The target is the CRISPR-associated endoribonuclease Cas2.

Target sequence: MFVVMAYDINVKRVNKALKIGRRYLSWTQNSLFEGELTKAQLAKLKAELKKVIKEDEDSIVFYLVRRPQYMERQVMGKEKGELGLIL

Starting nanobody, numbered sequentially along the chain: QVQLQESGGGLVQAGGSLRLSCTYSGQKDKIRAIGWFRQAPGKERETVATIWMLVGYIQYADAVKGRFTISRDNAKDTVYLEMNSLKPEDTAVYYCASLIFINIHTLEYNWGQGTQVTVSS

Structure prediction before any mutation:
């Protein structure tokens, strides 16, 4: 499955999270990782990140792109729950 | 802002071919994916094909697999949709759209104006 991982992680912890993310996904300069993962790889990535983040401060959003018209959203840590304005 | 312009639509007989072009400009470094969509009269808009710009991951709708090809020319800031073995059921307005992340929780789609494709039997 194709995965996009977006993150908002405190600077004290972000470097550890980036090192983990780079082992599974391709990093971009906009706080995003993307790439293809198996279910097992995604589960392992989540387990490693959970050990690093502080769930009441940090936020990671996984967008799972299973089919061209579907993007499943999964949140680790702080959920904001709001849609931003689309201009 | 991302700006998108489609071209290449027209009339074609069943079994024929067309190539659509989507030229993008503006904040193009922010684009994560570009997709082709279509809307036939009385139907909802549907995804046809997408390309993820960083890694080149491509997806097709089942209805077009093996007949349509999405590709990219970075030098021309253009994404193409090559449509072969066209059927009357492919008749629709075709749109390209870009996907950007405004923030980690918010996605924005920017749409072109569309180009008509008509496939006669």
């Amino acid at each position: 499955m194709f995965v996009v991982m977006a993150y908002d992680i405190n600077v004290k912890r972000v470097n550890k999270a980036l090192k983990i993310g780079r082992r599974y996904l391709s990093w971009t300069q906009n706080s995003l990782f993307e790439g293809e993962l198996t279910k097992a790889q995604l589960a392992k990535l989540k387990a490693e990140l959970k050990k690093v983040i502080k769930e009441d401060e940090d936020s990671i959003v996984f967008y799972l792109v299973r089919r061209p018209q579907y993007m499943e959203r999964q949140v680790m840590g702080k959920e904001k729950g709001e849609l931003g304005l689309i201009l | 802002q991302v700006q998108l312009q489609e071209s290449g639509g027209g009339l074609v007989q069943a079994g024929g071919s067309l190539r659509l072009s989507c030229t993008y400009s503006g904040q193009k470094d922010k684009i994560r994916a570009i997709g082709w969509f279509r809307q036939a009269p009385g139907k909802e808009r549907e995804t046809v094909a997408t390309i993820w710009m960083l890694v080149g991951y491509i997806q097709y709708a089942d209805a077009v697999k093996g007949r349509f090809t999405i590709s990219r020319d970075n030098a021309k800031d253009t994404v193409y949709l090559e449509m072969n073995s066209l059927k009357p059921e492919d008749t629709a307005v075709y749109y390209c759209a870009s996907l950007i992340f405004i923030n980690i929780h918010t996605l924005e789609y920017n749409w072109g104006q569309g180009t008509q494709v008509t496939v006669s039997s």

All the structures and binding effects described here are computed predictions, and none has been measured.

The first candidate makes the change L54V in the nanobody's CDR2 loop, and it outperforms the starting design in silico. Leucine lies against target T28 and E34, while the shorter valine reaches only T28. Binder R32 gains a salt bridge to target E34 and a hydrogen bond to target Q29, so trimming the leucine plausibly frees the glutamate for a charged partner. This design becomes the incumbent.

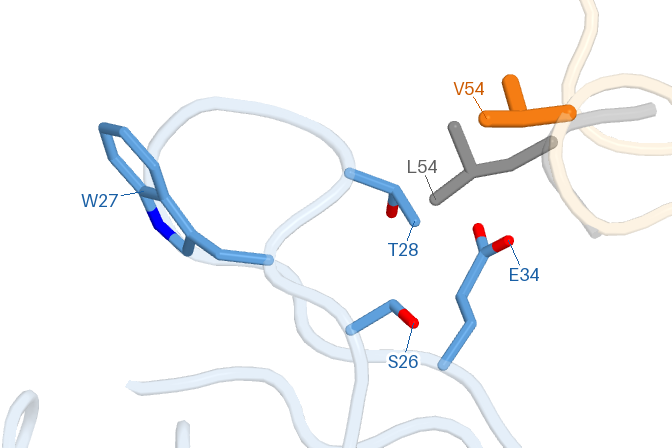
L54V near target T28 and E34, with the old side chain in gray, the new one in orange and target residues in blue. Dashes in these pictures mark polar contacts in a single prediction; the text counts only contacts that most of the models share.

I104P, in CDR3, underperforms the incumbent. Isoleucine nestles against target A6, Y7, D8, S59 and V61, and its backbone hydrogen-bonds to target Y63. Proline only grazes A6. Its compact ring and missing backbone NH probably make it a poor stand-in on both counts.

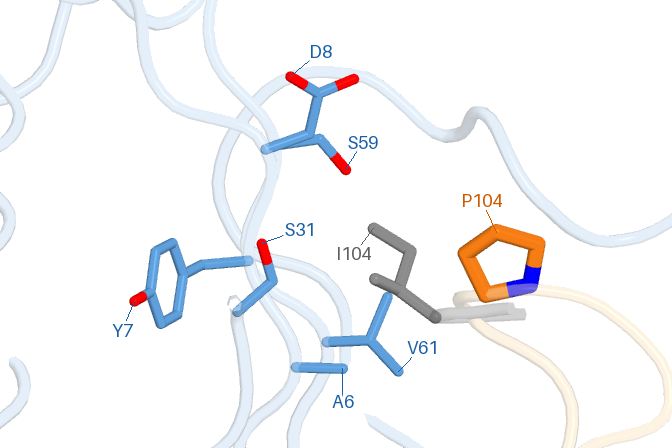
I104P beside target A6, Y7, D8, S59 and V61.

One position along, H105R underperforms by a wide margin. Histidine hydrogen-bonds to target R73 and rests against target K80. Arginine gives up the R73 bond but finds a salt bridge to target D8 and a hydrogen bond to target S59. These attractive contacts do not explain the drop, though a positive charge near R73 and K80 may be costly.

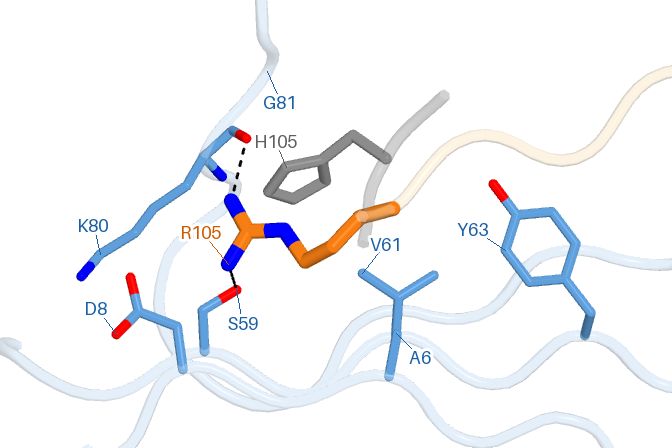
H105R with target D8, S59, V61, Y63 and K80.

A candidate combining D29S, V55T and I104P underperforms in silico. Binder S29 brushes target Q29, and T55 keeps valine's contact with target F2 while adding E34. Proline again abandons most of the isoleucine's patch, and the nanobody shifts on the target. I104P is the likely liability, since it also hurts alone.

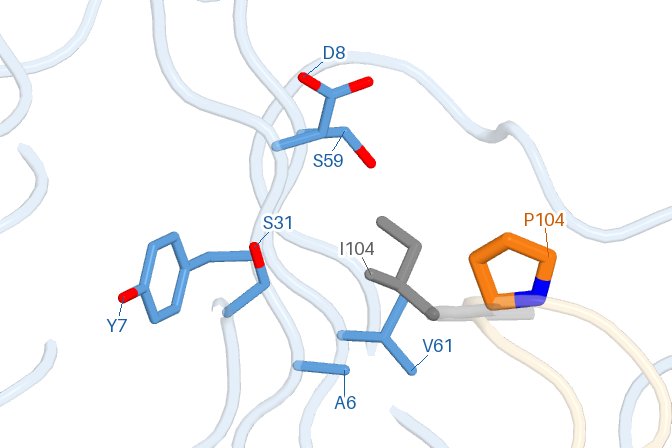
The I104P change among target A6, Y7, D8, S59 and V61.

L107E comes out level with the incumbent and is not kept. This CDR3 leucine touches target Y63, M71 and L85 and shares a backbone hydrogen bond with target I86. Glutamate retains only M71. A new hydrogen bond from the backbone of binder T106 to target Y63 may offset some of the loss.

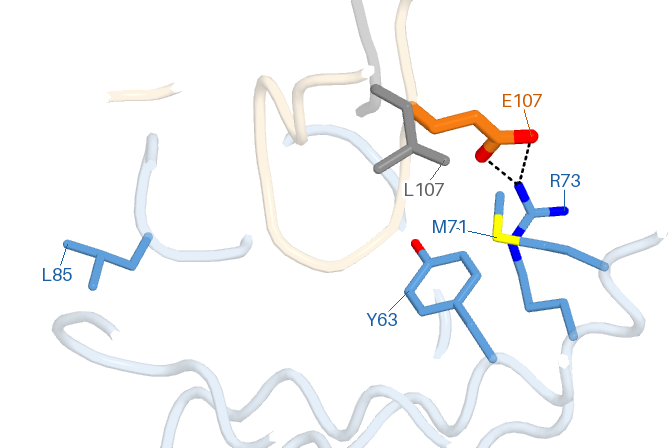
L107E near target Y63, M71, R73 and L85.

With T50F in CDR2, predicted performance is about unchanged. Threonine hardly reaches target P68, whereas phenylalanine sits against it, and framework residues F37 and T47 gain contacts with target Q69. Binder Q59, however, loses its hydrogen bond to the backbone of target V65. Gains and losses seem to cancel, and T50 stays.

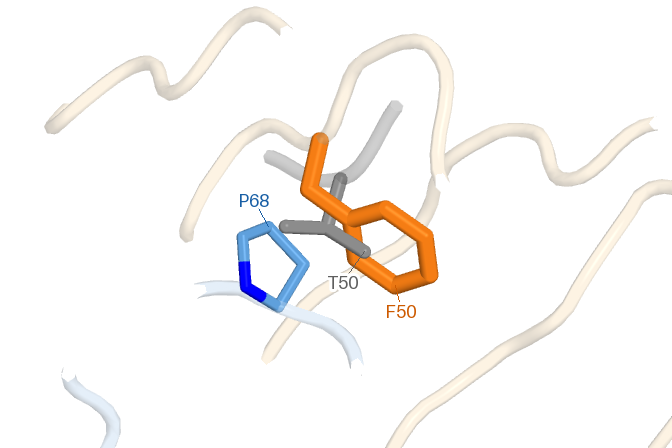
T50F next to target P68.

The CDR3 change N103M underperforms. Neither side chain makes a steady contact with the target, so the cause is probably indirect, perhaps an altered loop shape. In keeping with that, binder F101 loses its contact with target V4.

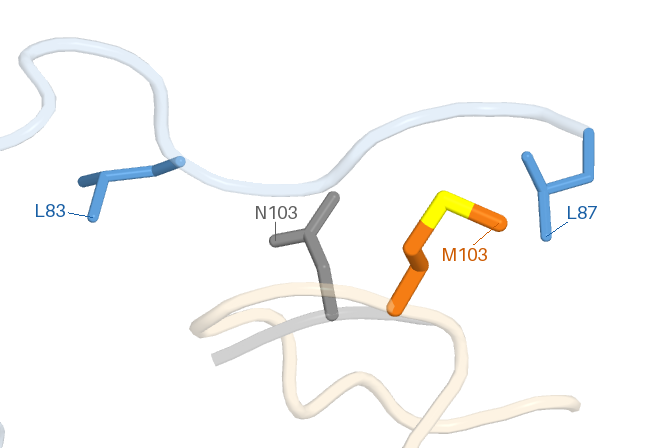
N103M with target L83 and L87.

Together, K30Y, V54L and Y109T underperform the incumbent. Binder position 30 skims the target either way, while T109 lacks the tyrosine's backbone hydrogen bond to target I86. Restored L54 leans on target E34 again, and binder R32 loses its bonds to target E34 and Q29. That mirrors the first candidate, although the blame cannot be divided among these changes.

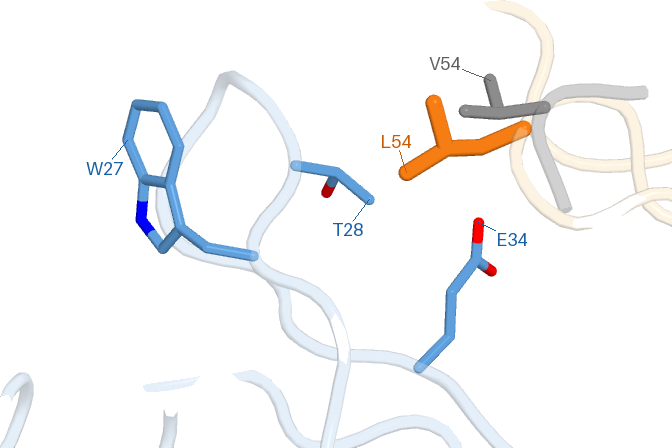
V54L beside target W27, T28 and E34.

F101T underperforms heavily in silico. The CDR3 phenylalanine covers a hydrophobic patch formed by target V4, L32 and Y63, and threonine manages only a glancing touch on L32. A small polar side chain presumably leaves too much of this surface uncovered.

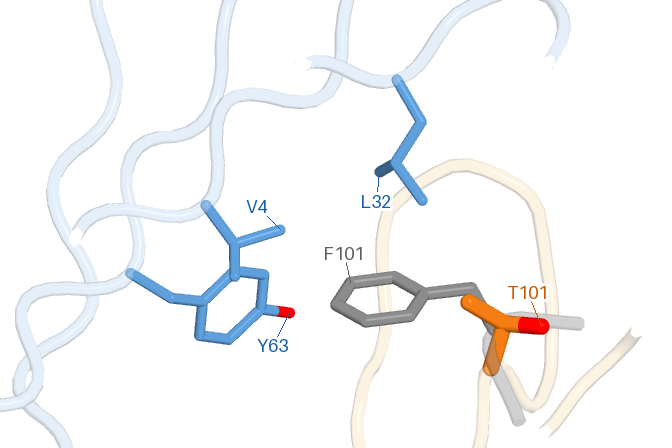
F101T facing target V4, L32 and Y63.

Back in CDR2, Y57I also underperforms by a large margin. Both tyrosine and isoleucine contact target F2 and E36, so the partners alone do not account for it. A flat ring may fit against F2 better than a branched chain does. Binder Q59 also loses its bond to target V65.

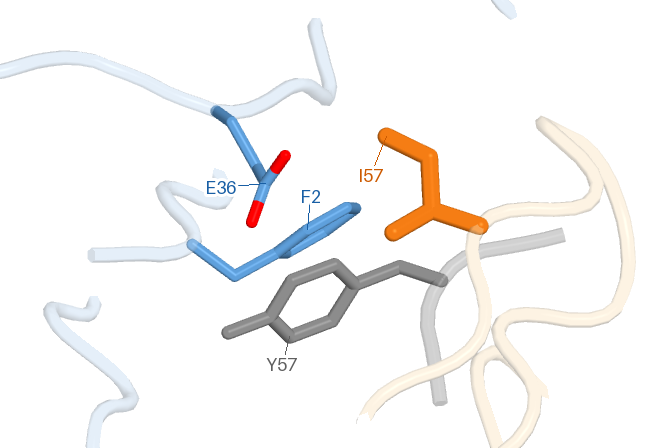
Y57I with target F2 and E36.

Y57L puts leucine at the same site and strongly underperforms. Target F2 and E36 remain in contact, but the binding pose moves and binder T47 parts from target Q69. Hydrophobicity alone appears insufficient to replace this tyrosine.

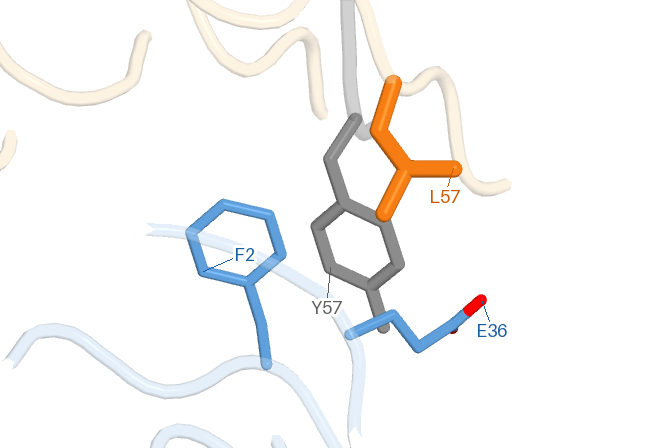
Y57L with target F2 and E36.

The next candidate carries D29S, A33M and V54A, and it outperforms the incumbent in silico. Where binder D29 has no steady contact, serine makes a backbone hydrogen bond to target Q29. Binder M33, like the alanine it replaces, has no lasting target contact, and A54 still meets target T28 despite its smaller size. The new bond may help, but no change is tested alone. All three are carried forward in the new incumbent.

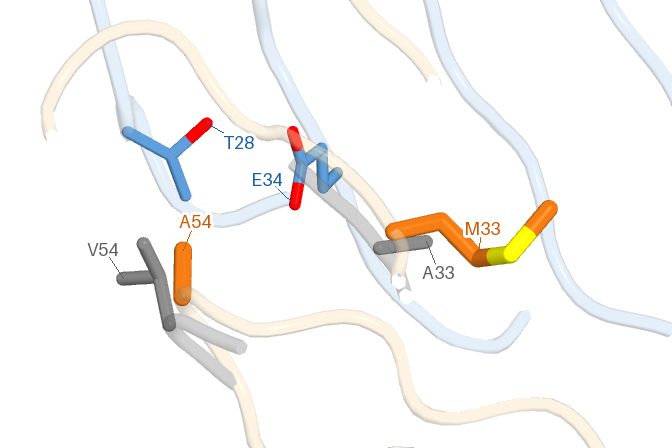
V54A and A33M, shown with target T28 and E34.

Against that design, the combination of L99V, I104L and E108D underperforms severely. Binder positions 99 and 108 lose faint contacts with target M71 and I86, respectively. L104 keeps only target D8 from the isoleucine's broad patch, and binder H105 loses its bond to target R73. Side-chain shape at 104 is a reasonable suspect, though the other changes may contribute.

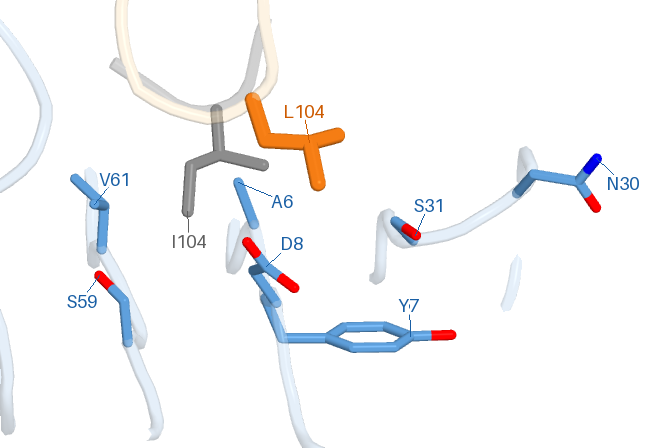
I104L among target A6, Y7, D8, S59 and V61.

F101W greatly underperforms the incumbent. Tryptophan holds on to target L32 but loses V4 and Y63, and binder I104 slips away from target S59. Since both a smaller and a larger residue fare badly, this patch seems to suit the dimensions of phenylalanine.

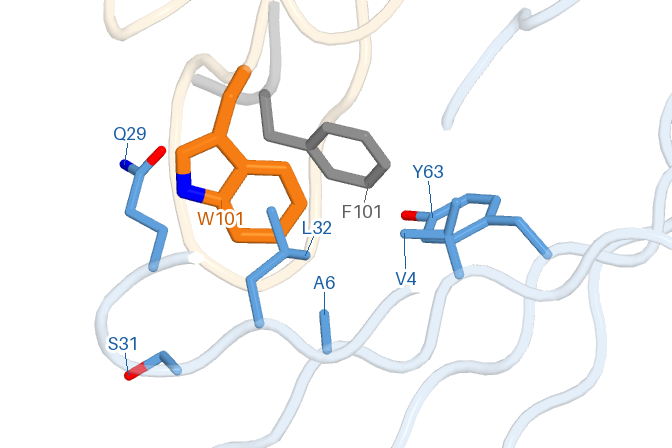
F101W near target V4, L32 and Y63.

Making Q59E, L99R and Y109F at once gives a candidate that underperforms drastically. In the incumbent, binder Q59 bonds to the backbone of target V65 and lies against P68, while binder L99 and Y109 lightly touch target M71 and I86. The variant cannot be placed reliably on the target, so its contacts are unknown. New charges beside nonpolar surface are one possible cause.

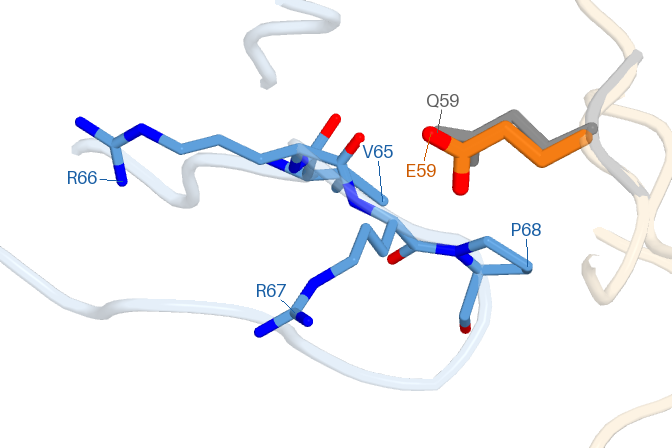
Q59E, with the variant laid onto the earlier design's pose, near target V65, R66, R67 and P68.

Y57R underperforms in silico. Arginine keeps the tyrosine's contact with target F2 and forms a salt bridge with target E36, but the nanobody shifts and binder W52 loses target M71. Pairing the charges apparently does not make up for removing the ring.

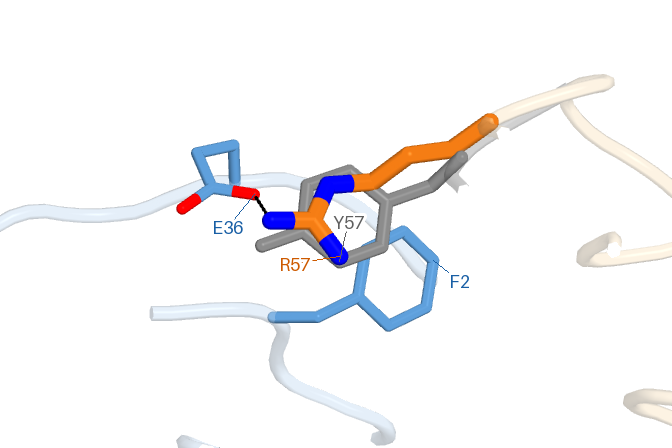
Y57R beside target F2 and E36.

The opposite charge, Y57D, underperforms too. Aspartate still touches target F2 but sets a negative charge close to target E36, and the pose moves again. Repulsion may play a part, yet the feature shared by every replacement here is the loss of tyrosine's aromatic side chain.

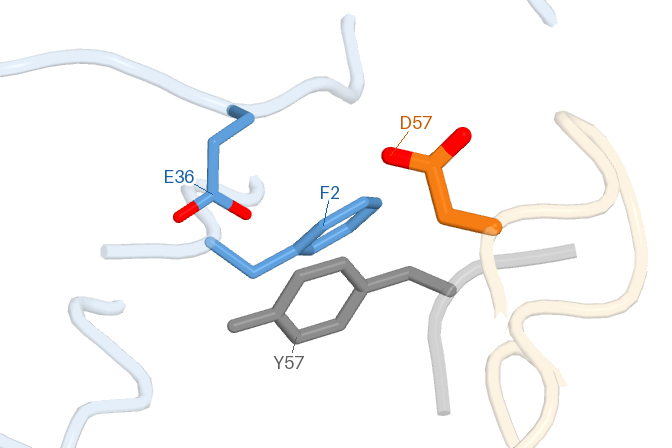
Y57D beside target F2 and E36.

In CDR1, S29H roughly ties with the incumbent, so serine stays. The backbone hydrogen bond to target Q29 dwindles to a passing contact, which suggests that this bond matters little to predicted binding.

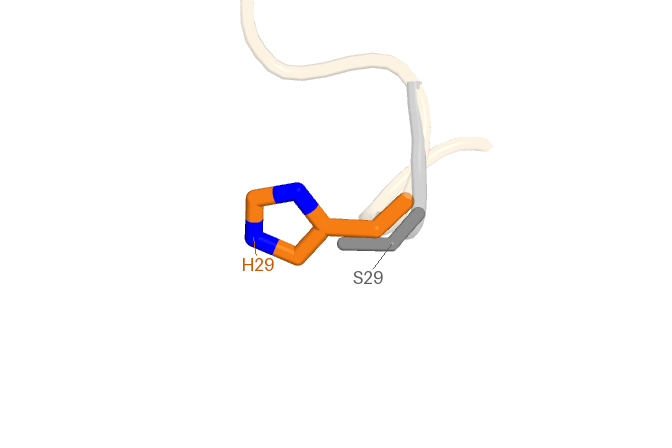
S29H, with no target residue close enough to be drawn.

T50M underperforms by a wide margin. Methionine turns the threonine's slight touch on target P68 into a fuller contact, binder W52 gains target V65, and binder Y57 gains a hydrogen bond to target E36. The contacts leave this result unexplained, and so does bulk alone, since phenylalanine is tolerated here in the previous incumbent.

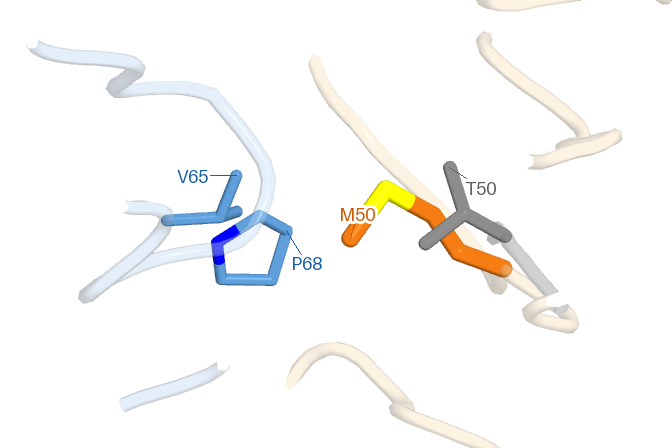
T50M near target V65 and P68.

The best design overall is therefore the incumbent, which differs from the start by D29S, A33M and L54A, the last reached by way of valine. It far outperforms the starting nanobody in silico, and its interface is predicted with moderate confidence.

Final sequence: QVQLQESGGGLVQAGGSLRLSCTYSGQKSKIRMIGWFRQAPGKERETVATIWMAVGYIQYADAVKGRFTISRDNAKDTVYLEMNSLKPEDTAVYYCASLIFINIHTLEYNWGQGTQVTVSS

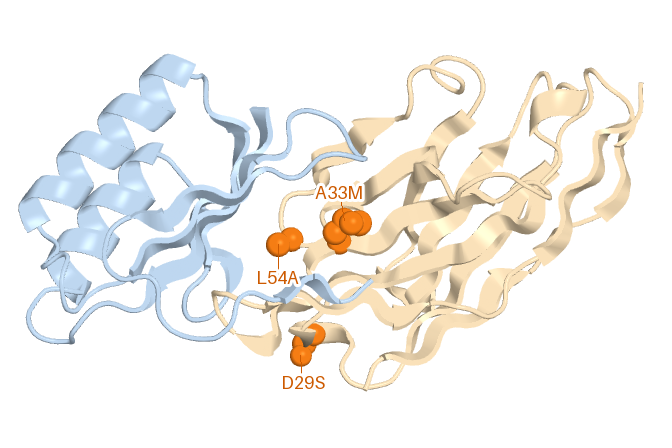
The whole final complex, with the target in pale blue, the binder in pale orange and side chains that differ from the start as orange spheres.

The predictions favor a binder that covers the strands of Cas2 with closely fitting side chains. That means phenylalanine at 101 for target V4, L32 and Y63, isoleucine at 104 for the patch around target A6 and V61, tyrosine at 57 for target F2 and E36, and histidine at 105 for target R73 and K80. Binder W52 and Q59 extend the interface, though neither is varied alone. A small residue at binder position 54 is favored, probably because it lets binder R32 pair with target E34, while binder positions 29 and 107 tolerate some variation.

The predictions disfavor proline at binder position 104, threonine or tryptophan at 101, aliphatic or charged residues at 57, arginine at 105, and methionine at 50 or 103. On this surface, keeping a well-fitting ring is expected to serve binding better than trading it for a new salt bridge.